# Designing a minibinder against UPF0102 protein DCL49_03865

The target is UPF0102 protein DCL49_03865, from unclassified Candidatus Omnitrophota.

Target sequence: MSRYKIDLGKSSESMAAGYLEKNGYKILECNYKSRFGEIDIIATDKRTMCFVEVKSRSSCGHGLPKEAVDRHKQHKISQSALSYIKERQLMNQSCRFDVLSVLKDTNKQSQFELIKNAFELECNYSY

Starting binder: QKAFDKELKKIAGKGAKIQAAQLEKNEVVLEFSDKNGQFHFVKMSKSKFKKFLKMLKKGKPTKEDLEKLLGKDSKQIELVLKLVDYIFEAKSQ

Predicted complex (target, then binder):
């Protein structure tokens, strides 16, 4: 049970990256870690830098995970994105937060739902 | 510094989702969120930022005004145009 749960996160990230690439994203980095939290995938969609949260489920019958990223996690992702921007000195840049939901199904192909601009920046820029 | 951010918010309105922070001694970084949920970073020199503030106090600058101040870096100009639109839309509230 716990072994499957651990492998699910890794497998879902690989599937998410592939899906994003097929949809024109260029993957820059996976599993970025900051002192505030983690960002699953950092990619570009044309000229926009996208900080992507991957949500996944392995259970059938409920459809894709649709729950919004809660405010606490939005704040952590926001802080981590600003950390990345500062660390990489990314100036004169447009950014956004995307959510990619992945449903793994033993009887069907995996399903994806990409929500662009899923939430707004939830913290202040500071140096 | 704080003075730059305070002056910018005075021009744009205190409810505007815009910030200015000094980066190093001679640079300013502007951050703003647009209506589509994207957020943007624009960098300019401290001296150019002071001139930009004076320009904003006189009214909405044209693209030509901004190019004279900042140069013809198309990416920077596009972002500053978005910022100007945001500022003057926020003021009209």
């Amino acid at each position: 049970m716990s072994r499957y749960k651990i492998d699910l996160g890794k497998s879902s990230e690989s599937m998410a990256a592939g899906y994003l690439e097929k949809n024109g994203y260029k993957i820059l980095e996976c599993n970025y870690k900051s002192r505030f939290g983690e960002i699953d995938i950092i990619a570009t969609d044309k000229r926009t830098m996208c900080f992507v949260e991957v949500k996944s489920r392995s259970s059938c019958g409920h459809g894709l995970p649709k729950e919004a990223v809660d405010r606490h996690k939005q704040h952590k992702i926001s802080q981590s994105a600003l950390s990345y921007i500062k660390e990489r000195q990314l100036m004169n840049q447009s950014c956004r937060f995307d959510v990619l939901s992945v449903l793994k199904d033993t009887n069907k192909q995996s399903q994806f739902e990409l929500i662009k601009n899923a939430f707004e920046l939830e913290c202040n820029y500071s140096y | 510094q704080k003075a730059f951010d305070k002056e910018l918010k005075k021009i744009a309105g205190k409810g505007a989702k815009i910030q200015a922070a000094q980066l190093e001694k001679n640079e300013v970084v502007l951050e703003f969120s647009d209506k589509n949920g994207q957020f943007h970073f624009v960098k300019m020199s401290k001296s150019k930022f002071k001139k930009f503030l004076k320009m904003l106090k006189k009214g909405k600058p044209t693209k030509e005004d901004l190019e004279k101040l900042l140069g013809k870096d198309s990416k920077q100009i596009e972002l500053v145009l978005k910022l100007v639109d945001y500022i003057f839309e926020a003021k009209s509230q």

All structures and binding effects here are computed rather than measured, and they could be mistaken.

## The binder's third strand

Once L23F/F39I/L79I is made, the predicted interaction with the target weakens. The binder's Phe39, on its third strand, pairs its backbone with target Cys95 and rests against target Phe51, Cys95, Arg96, Phe97 and Leu121, a largely hydrophobic patch. Isoleucine keeps the pairing, but its side chain reaches only Phe97 and Leu121. Binder residue 23 trades target Tyr127 for Met91, while residue 79 keeps its partners. The poorly filled patch is a plausible cause, and the starting binder remains the best design so far.

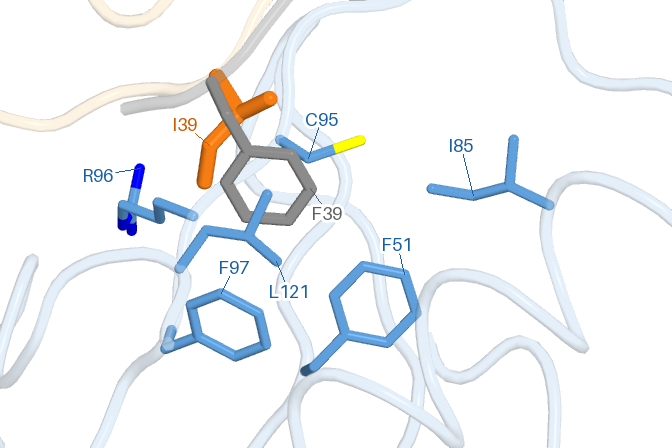
F39I, with the old side chain in gray, the new one in orange and target residues, including Phe51, Phe97 and Leu121, in blue. The close-ups each come from a single predicted structure, whose polar contacts are dashed; the discussion ignores those that don't recur across predictions.

F39Y/K75H makes the binder far less sticky in the prediction, and no reliable binding arrangement emerges. Tyrosine adds a hydroxyl that may be hard to accommodate in the hydrophobic patch. Histidine replaces the binder's Lys75, which reached from the fourth helix to hydrogen-bond with the backbone of target Asn92. Either substitution could be responsible.

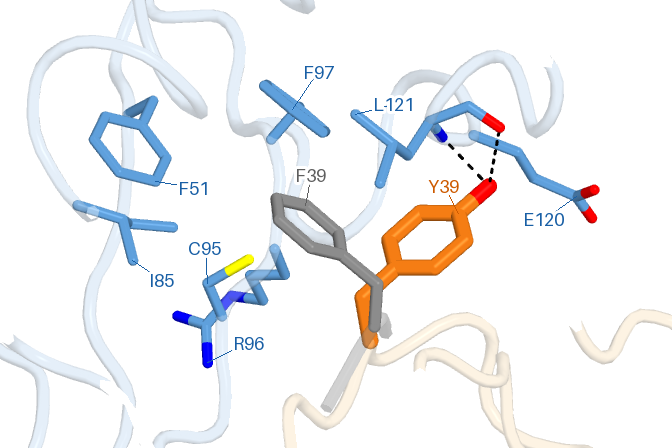
F39Y with target Phe51, Ile85, Phe97 and Leu121.

A21L/F39V, placed in the best design so far, shifts predicted binding sharply for the worse. Again the complex is too uncertain to show contacts. The binder's Ala21, on the first strand, lay against target Tyr127, where leucine needs more room, and valine at 39 offers much less surface than the ring it replaces.

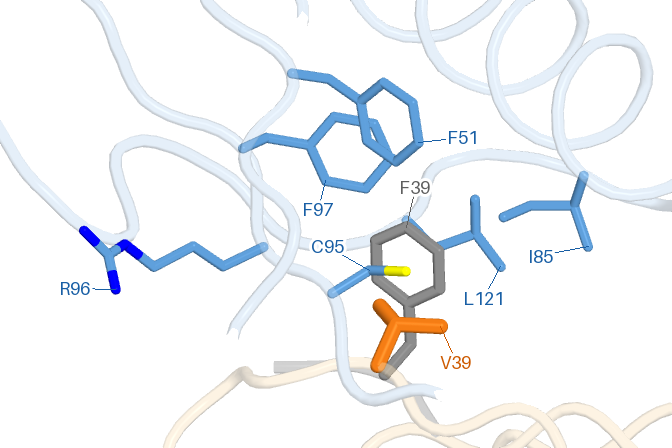
F39V with target Phe51, Cys95, Phe97 and Leu121.

## Around the paired strands

With Q19D/Q38D, the modelled interaction is about the same. The binder's Gln19 touched target Asn124 and hydrogen-bonded to the backbone of Tyr125, and aspartate does neither. At binder position 38, where glutamine only grazed the target, aspartate gains a hydrogen bond to target Asn117. The changes may cancel, or both may matter little. Neither is kept.

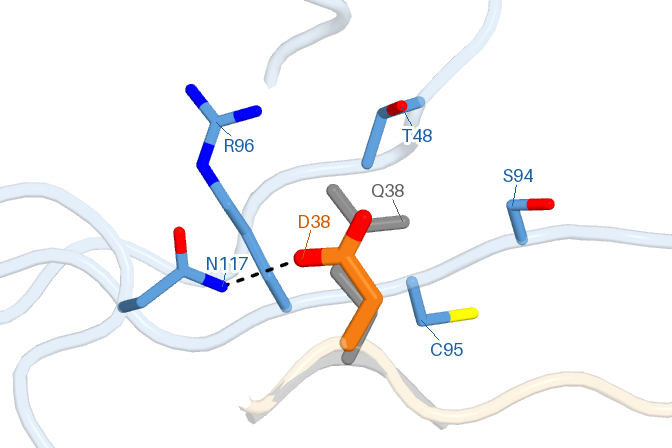
Q38D with target Arg96 and Asn117.

L23K/V29A/K43E leaves the binder no more or less sticky, by prediction. Binder residue 23 lets go of target Tyr127, and the smaller Ala29 keeps target Tyr125 but loses Met91, which the binder's Phe41 picks up. Binder Glu43, like the lysine before it, leans on target Met91 and bonds to Asn92 through its backbone. That may be why reversing its charge is tolerated. The starting binder stays.

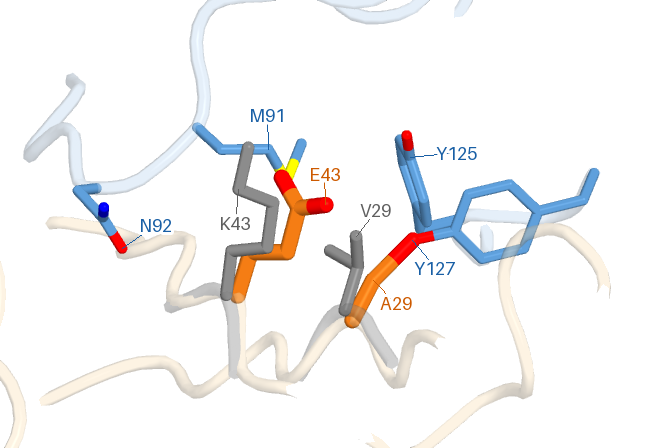
K43E and V29A with target Met91, Asn92, Tyr125 and Tyr127.

G37R/K75R shifts predicted binding favorably. The binder's Gly37 had no side chain to offer the target's loop from Asn117 to Glu120. Arginine lies along it and hydrogen-bonds to the backbones of Asn117 and Ala118. Binder Arg75 gives up the lysine's bond to target Asn92 but stays against it, bonding instead to target Ser94 and the backbone of Arg47, despite the like charge. Arginine's long reach and multiple hydrogen-bond donors seem to suit both sites. This mutant becomes the best design so far, and both substitutions carry forward.

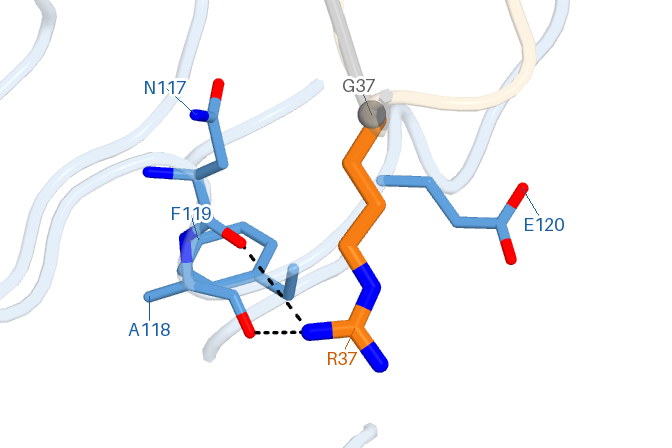
G37R with target Asn117, Ala118, Phe119 and Glu120.

Once R37Q/K43H is made, the predicted interaction is preserved. Binder Gln37 still finds the target loop, bonding to the backbones of Asn117 and Glu120, so a positive charge appears unnecessary here. Binder His43 retains the lysine's contacts and adds a hydrogen bond to the backbone of target Leu90. With no net gain, the mutant is set aside.

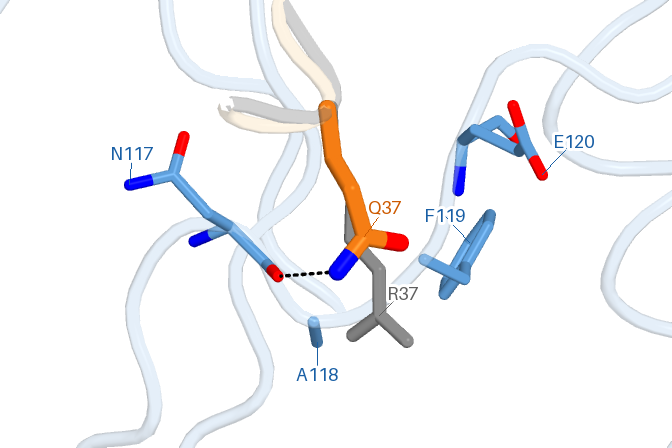
R37Q with target Asn117, Phe119 and Glu120.

## The hydrophobic patch and its neighbors

Q38L/F39W/K43M renders the binder less sticky in the model. Binder Trp39 keeps most of phenylalanine's partners and extends to Leu82 and Ile85 on a target helix. It loses target Arg96, which binder Leu38 now meets, and Met43 behaves like the lysine. The binder's His40 no longer nestles against target Ser94. The larger ring may disturb the local fit, though the contacts offer no clear explanation.

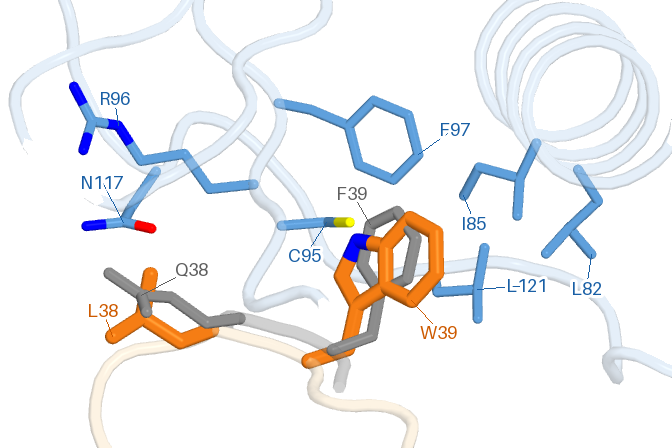
F39W and Q38L with target Leu82, Ile85, Arg96 and Phe97.

L23I/N36I/R37V, introduced into the best design so far, is strongly unfavorable for predicted binding. The binder shifts on the target, and none of the new side chains holds a lasting contact. The hydrogen bonds from binder Arg37 disappear, as does residue 23's contact with target Tyr127, and binder Phe39 slips off target Phe51 and Arg96. Adjacent β-branched residues at 36 and 37 might strain the turn leading into the third strand.

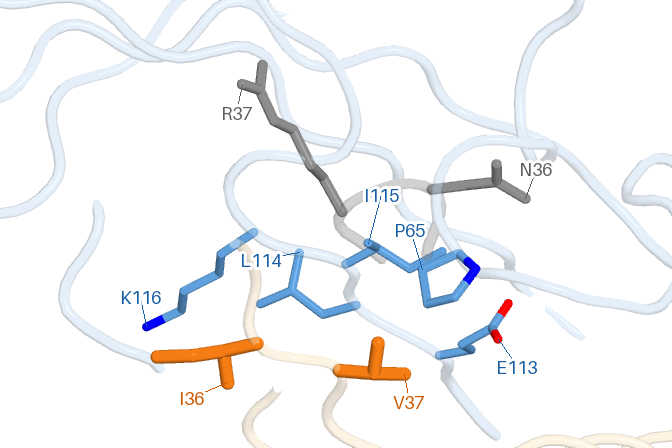
R37V and N36I, with the old binder laid onto the new pose, near target Pro65 and Glu113 to Lys116.

With Q19M/F39V/F41Y, the computed interaction is undermined. Binder Val39 keeps its backbone pairing but, like isoleucine earlier, covers only target Phe97 and Leu121. Binder Tyr41 preserves phenylalanine's backbone bonds to target Asn92 and Gln93 and its contacts with Leu82, Ile85 and Cys95, but loses Tyr125. Binder Met19 moves from target Asn124 to Cys123 and Tyr125. An underfilled patch is again a suspect, although binder Arg75 also loses its bond to target Arg47.

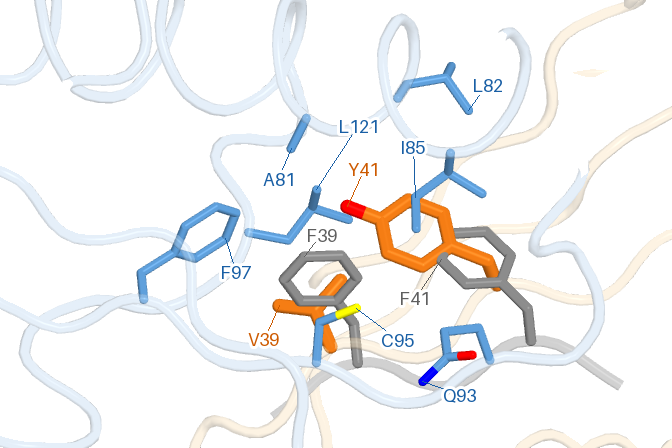
F41Y and F39V with target Leu82, Ile85, Cys95 and Phe97.

F39L/R75E is predicted to make the binder much less sticky. Binder Leu39 still meets target Cys95 and Leu121 but misses the aromatic Phe51 and Phe97. Glutamate at binder position 75 might seem a natural partner for target Arg47, yet it only brushes that residue, and the arginine's hydrogen bonds are gone. Both losses may contribute.

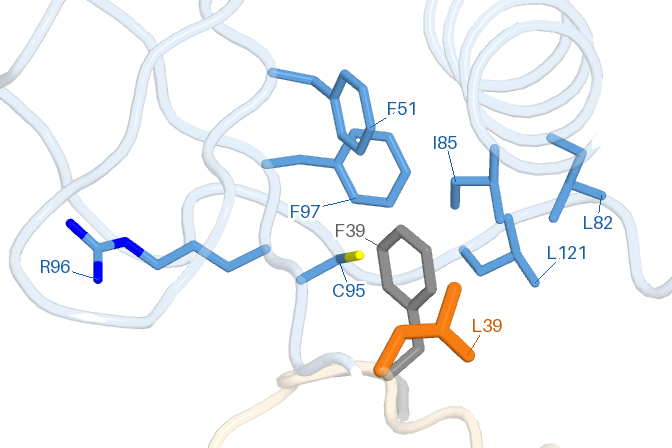
F39L with target Phe51, Cys95, Phe97 and Leu121.

L23A/V42T leaves predicted binding where it was. The hydroxyl of binder Thr42 can bond to target Asn92, which valine only skimmed, but the backbone bond from binder Lys43 to that residue is lost, so this looks like an even exchange. Binder Ala23 gives up target Tyr127 at no evident cost. Neither substitution is kept.

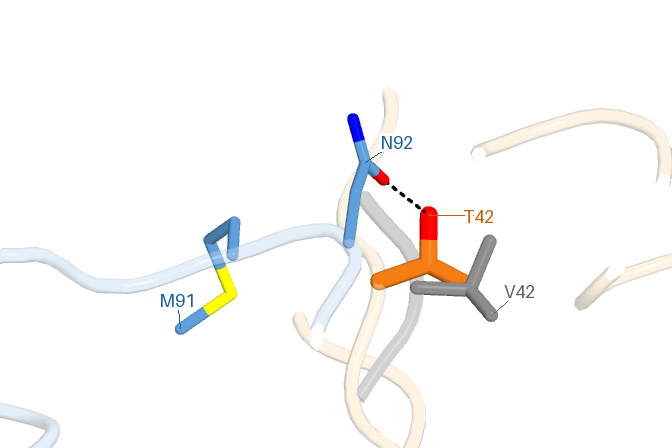
V42T with target Met91 and Asn92.

Once K17F/Q38Y is made, the modelled interaction weakens. The binder's Lys17, in a loop, formed a salt bridge with target Glu120, and phenylalanine finds no partner in its place. Binder Tyr38 settles against target Thr48, Arg96 and Asn117, more contact than glutamine made. The lost bridge could be to blame, or a bulky ring may suit this polar spot poorly.

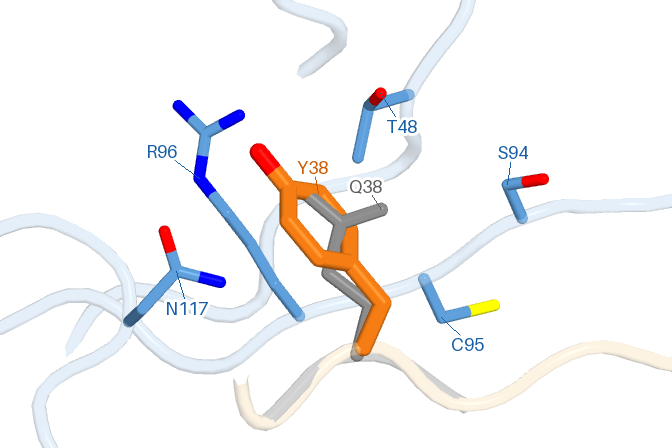
Q38Y with target Thr48, Arg96 and Asn117.

## The target's helix, loops and tail

K17Y/F41I renders the binder about as sticky as before in the prediction. Binder residue 17 again loses its salt bridge, which suggests the bridge is dispensable and turns suspicion toward Tyr38 in the previous mutant. Binder Ile41 keeps the backbone bonds and target Ile85, exchanging Leu82, Cys95 and Tyr125 for Met91. This position apparently does not need a ring. The best design so far is unchanged.

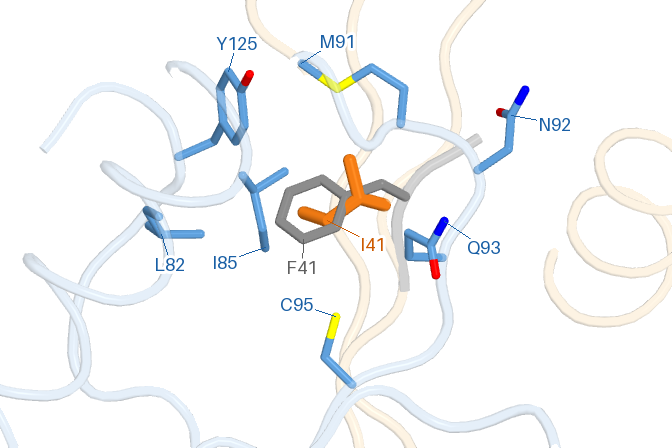
F41I with target Leu82, Ile85, Met91 and Tyr125.

N36H/F39D shifts predicted binding heavily for the worse, leaving no dependable model of the complex. The binder's Asn36 had only fleeting contact with target Asn117. Asp39 is the likelier culprit, because placing a small charged group in a hydrophobic patch sacrifices surface contact and strips the charge of its water.

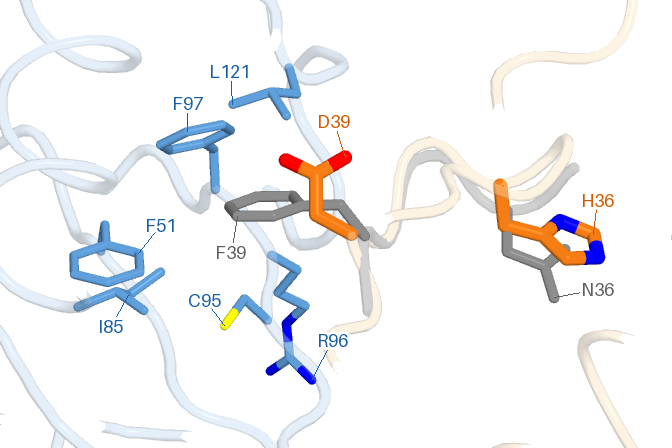
F39D and N36H, with the mutant laid onto the earlier design's pose, near target Phe51, Phe97 and Leu121.

With E24D/F41L, the predicted interaction is strengthened. Binder residue 24 stays clear of the target in both forms. Binder Leu41 keeps the backbone bonds and lies against target Ile85 and Tyr125, releasing Leu82 and Cys95. Meanwhile binder Phe39 moves from target Phe51 and Arg96 toward Ile85, and binder Glu31 meets target Leu121. Leucine may simply fit better, but Ile41 came with similar rearrangements and no gain, so the contacts do not settle the reason. Both substitutions join the best design so far.

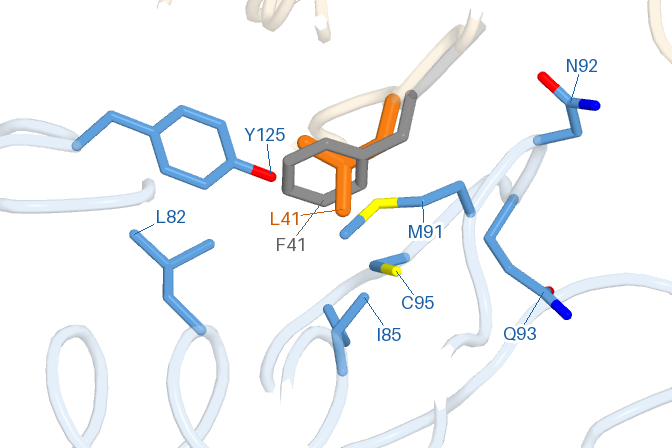
F41L with target Leu82, Ile85, Cys95 and Tyr125.

L23Y/R37G makes the binder neither more nor less sticky in the model. Binder residue 23, which by now touches target Lys86 and Met91, reaches Met91 and Tyr127 as tyrosine. Returning binder residue 37 to glycine removes its hydrogen bonds to the target loop. Tyr23 may compensate, or the earlier gain may have owed more to Arg75. Leu23 and Arg37 stay.

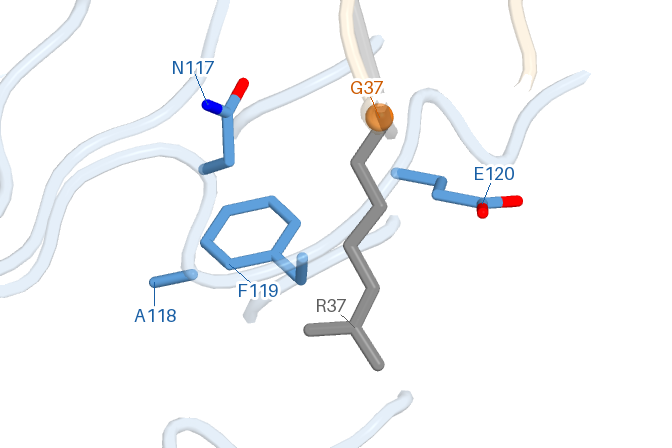
R37G with target Asn117, Ala118, Phe119 and Glu120.

A3E/S33V/L79V, placed in the best design so far, shifts predicted binding favorably. Binder Glu3, on the first helix, stays away from the target. On the second strand, binder Val33 rests against target Glu120, where serine only grazed Leu121. The shorter binder Val79 keeps target Gln93 and releases Asn92. Binder Ala21 and Val29 switch from Tyr125 to Tyr127 in the target's tail, and binder Glu31 hydrogen-bonds to Tyr127. Valine's preference for strands may help at 33, but no substitution can be credited alone. All three are kept.

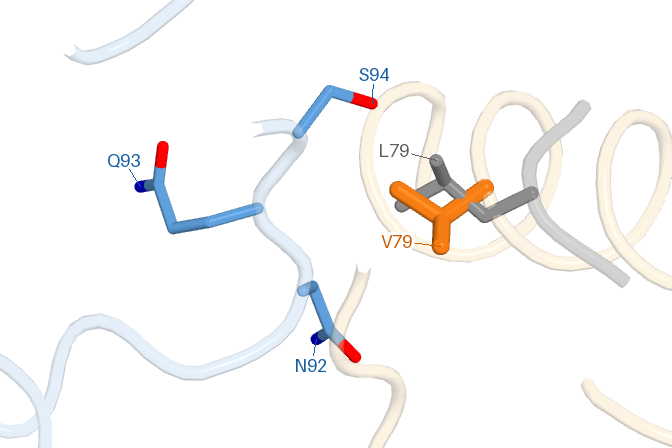
L79V with target Asn92, Gln93 and Ser94.

## The whole interface

The best design overall carries A3E/E24D/S33V/G37R/F41L/K75R/L79V. It is predicted to bind far better than the starting binder, with a confidently modelled interface.

Final binder: QKEFDKELKKIAGKGAKIQAAQLDKNEVVLEFVDKNRQFHLVKMSKSKFKKFLKMLKKGKPTKEDLEKLLGKDSRQIEVVLKLVDYIFEAKSQ

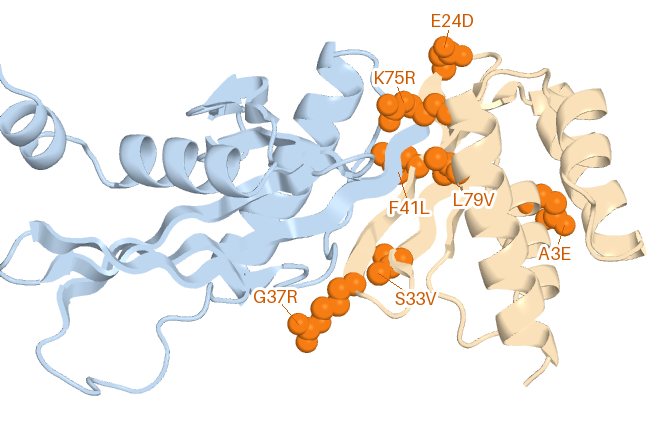
The final complex, with the target in pale blue, the binder in pale orange and side chains that differ from the start as orange spheres.

The predictions favor a binder that pairs its third strand with the target's strand from Asn92 to Cys95 and sets Phe39 among target Phe51, Leu82, Ile85, Cys95, Phe97 and Leu121. Every mutant that replaces this phenylalanine fares worse, although each also carries other substitutions. Binder position 41 suits a hydrophobic side chain against target Ile85, with leucine in the best design.

On the binder's fourth helix, the predictions favor Arg75, which ends up bonded to target Gln93. Beside it, Val79 touches Gln93, Glu78 forms a salt bridge with target Arg47, and Lys82 bonds to target Ser94. Across the binder's sheet, Ala21, Leu23, Val29 and Glu31 hold target Tyr127, while Val33 and Arg37 cover the loop around target Glu120.

Binder positions 17, 23 and 43 look permissive, and 37 accepts arginine, glutamine or glycine. The choices to avoid, all judged from combined substitutions, are bulky hydrophobic residues at 38, β-branched residues at both 36 and 37, glutamate or histidine at 75 and, above all, anything smaller, larger or more polar than phenylalanine at 39.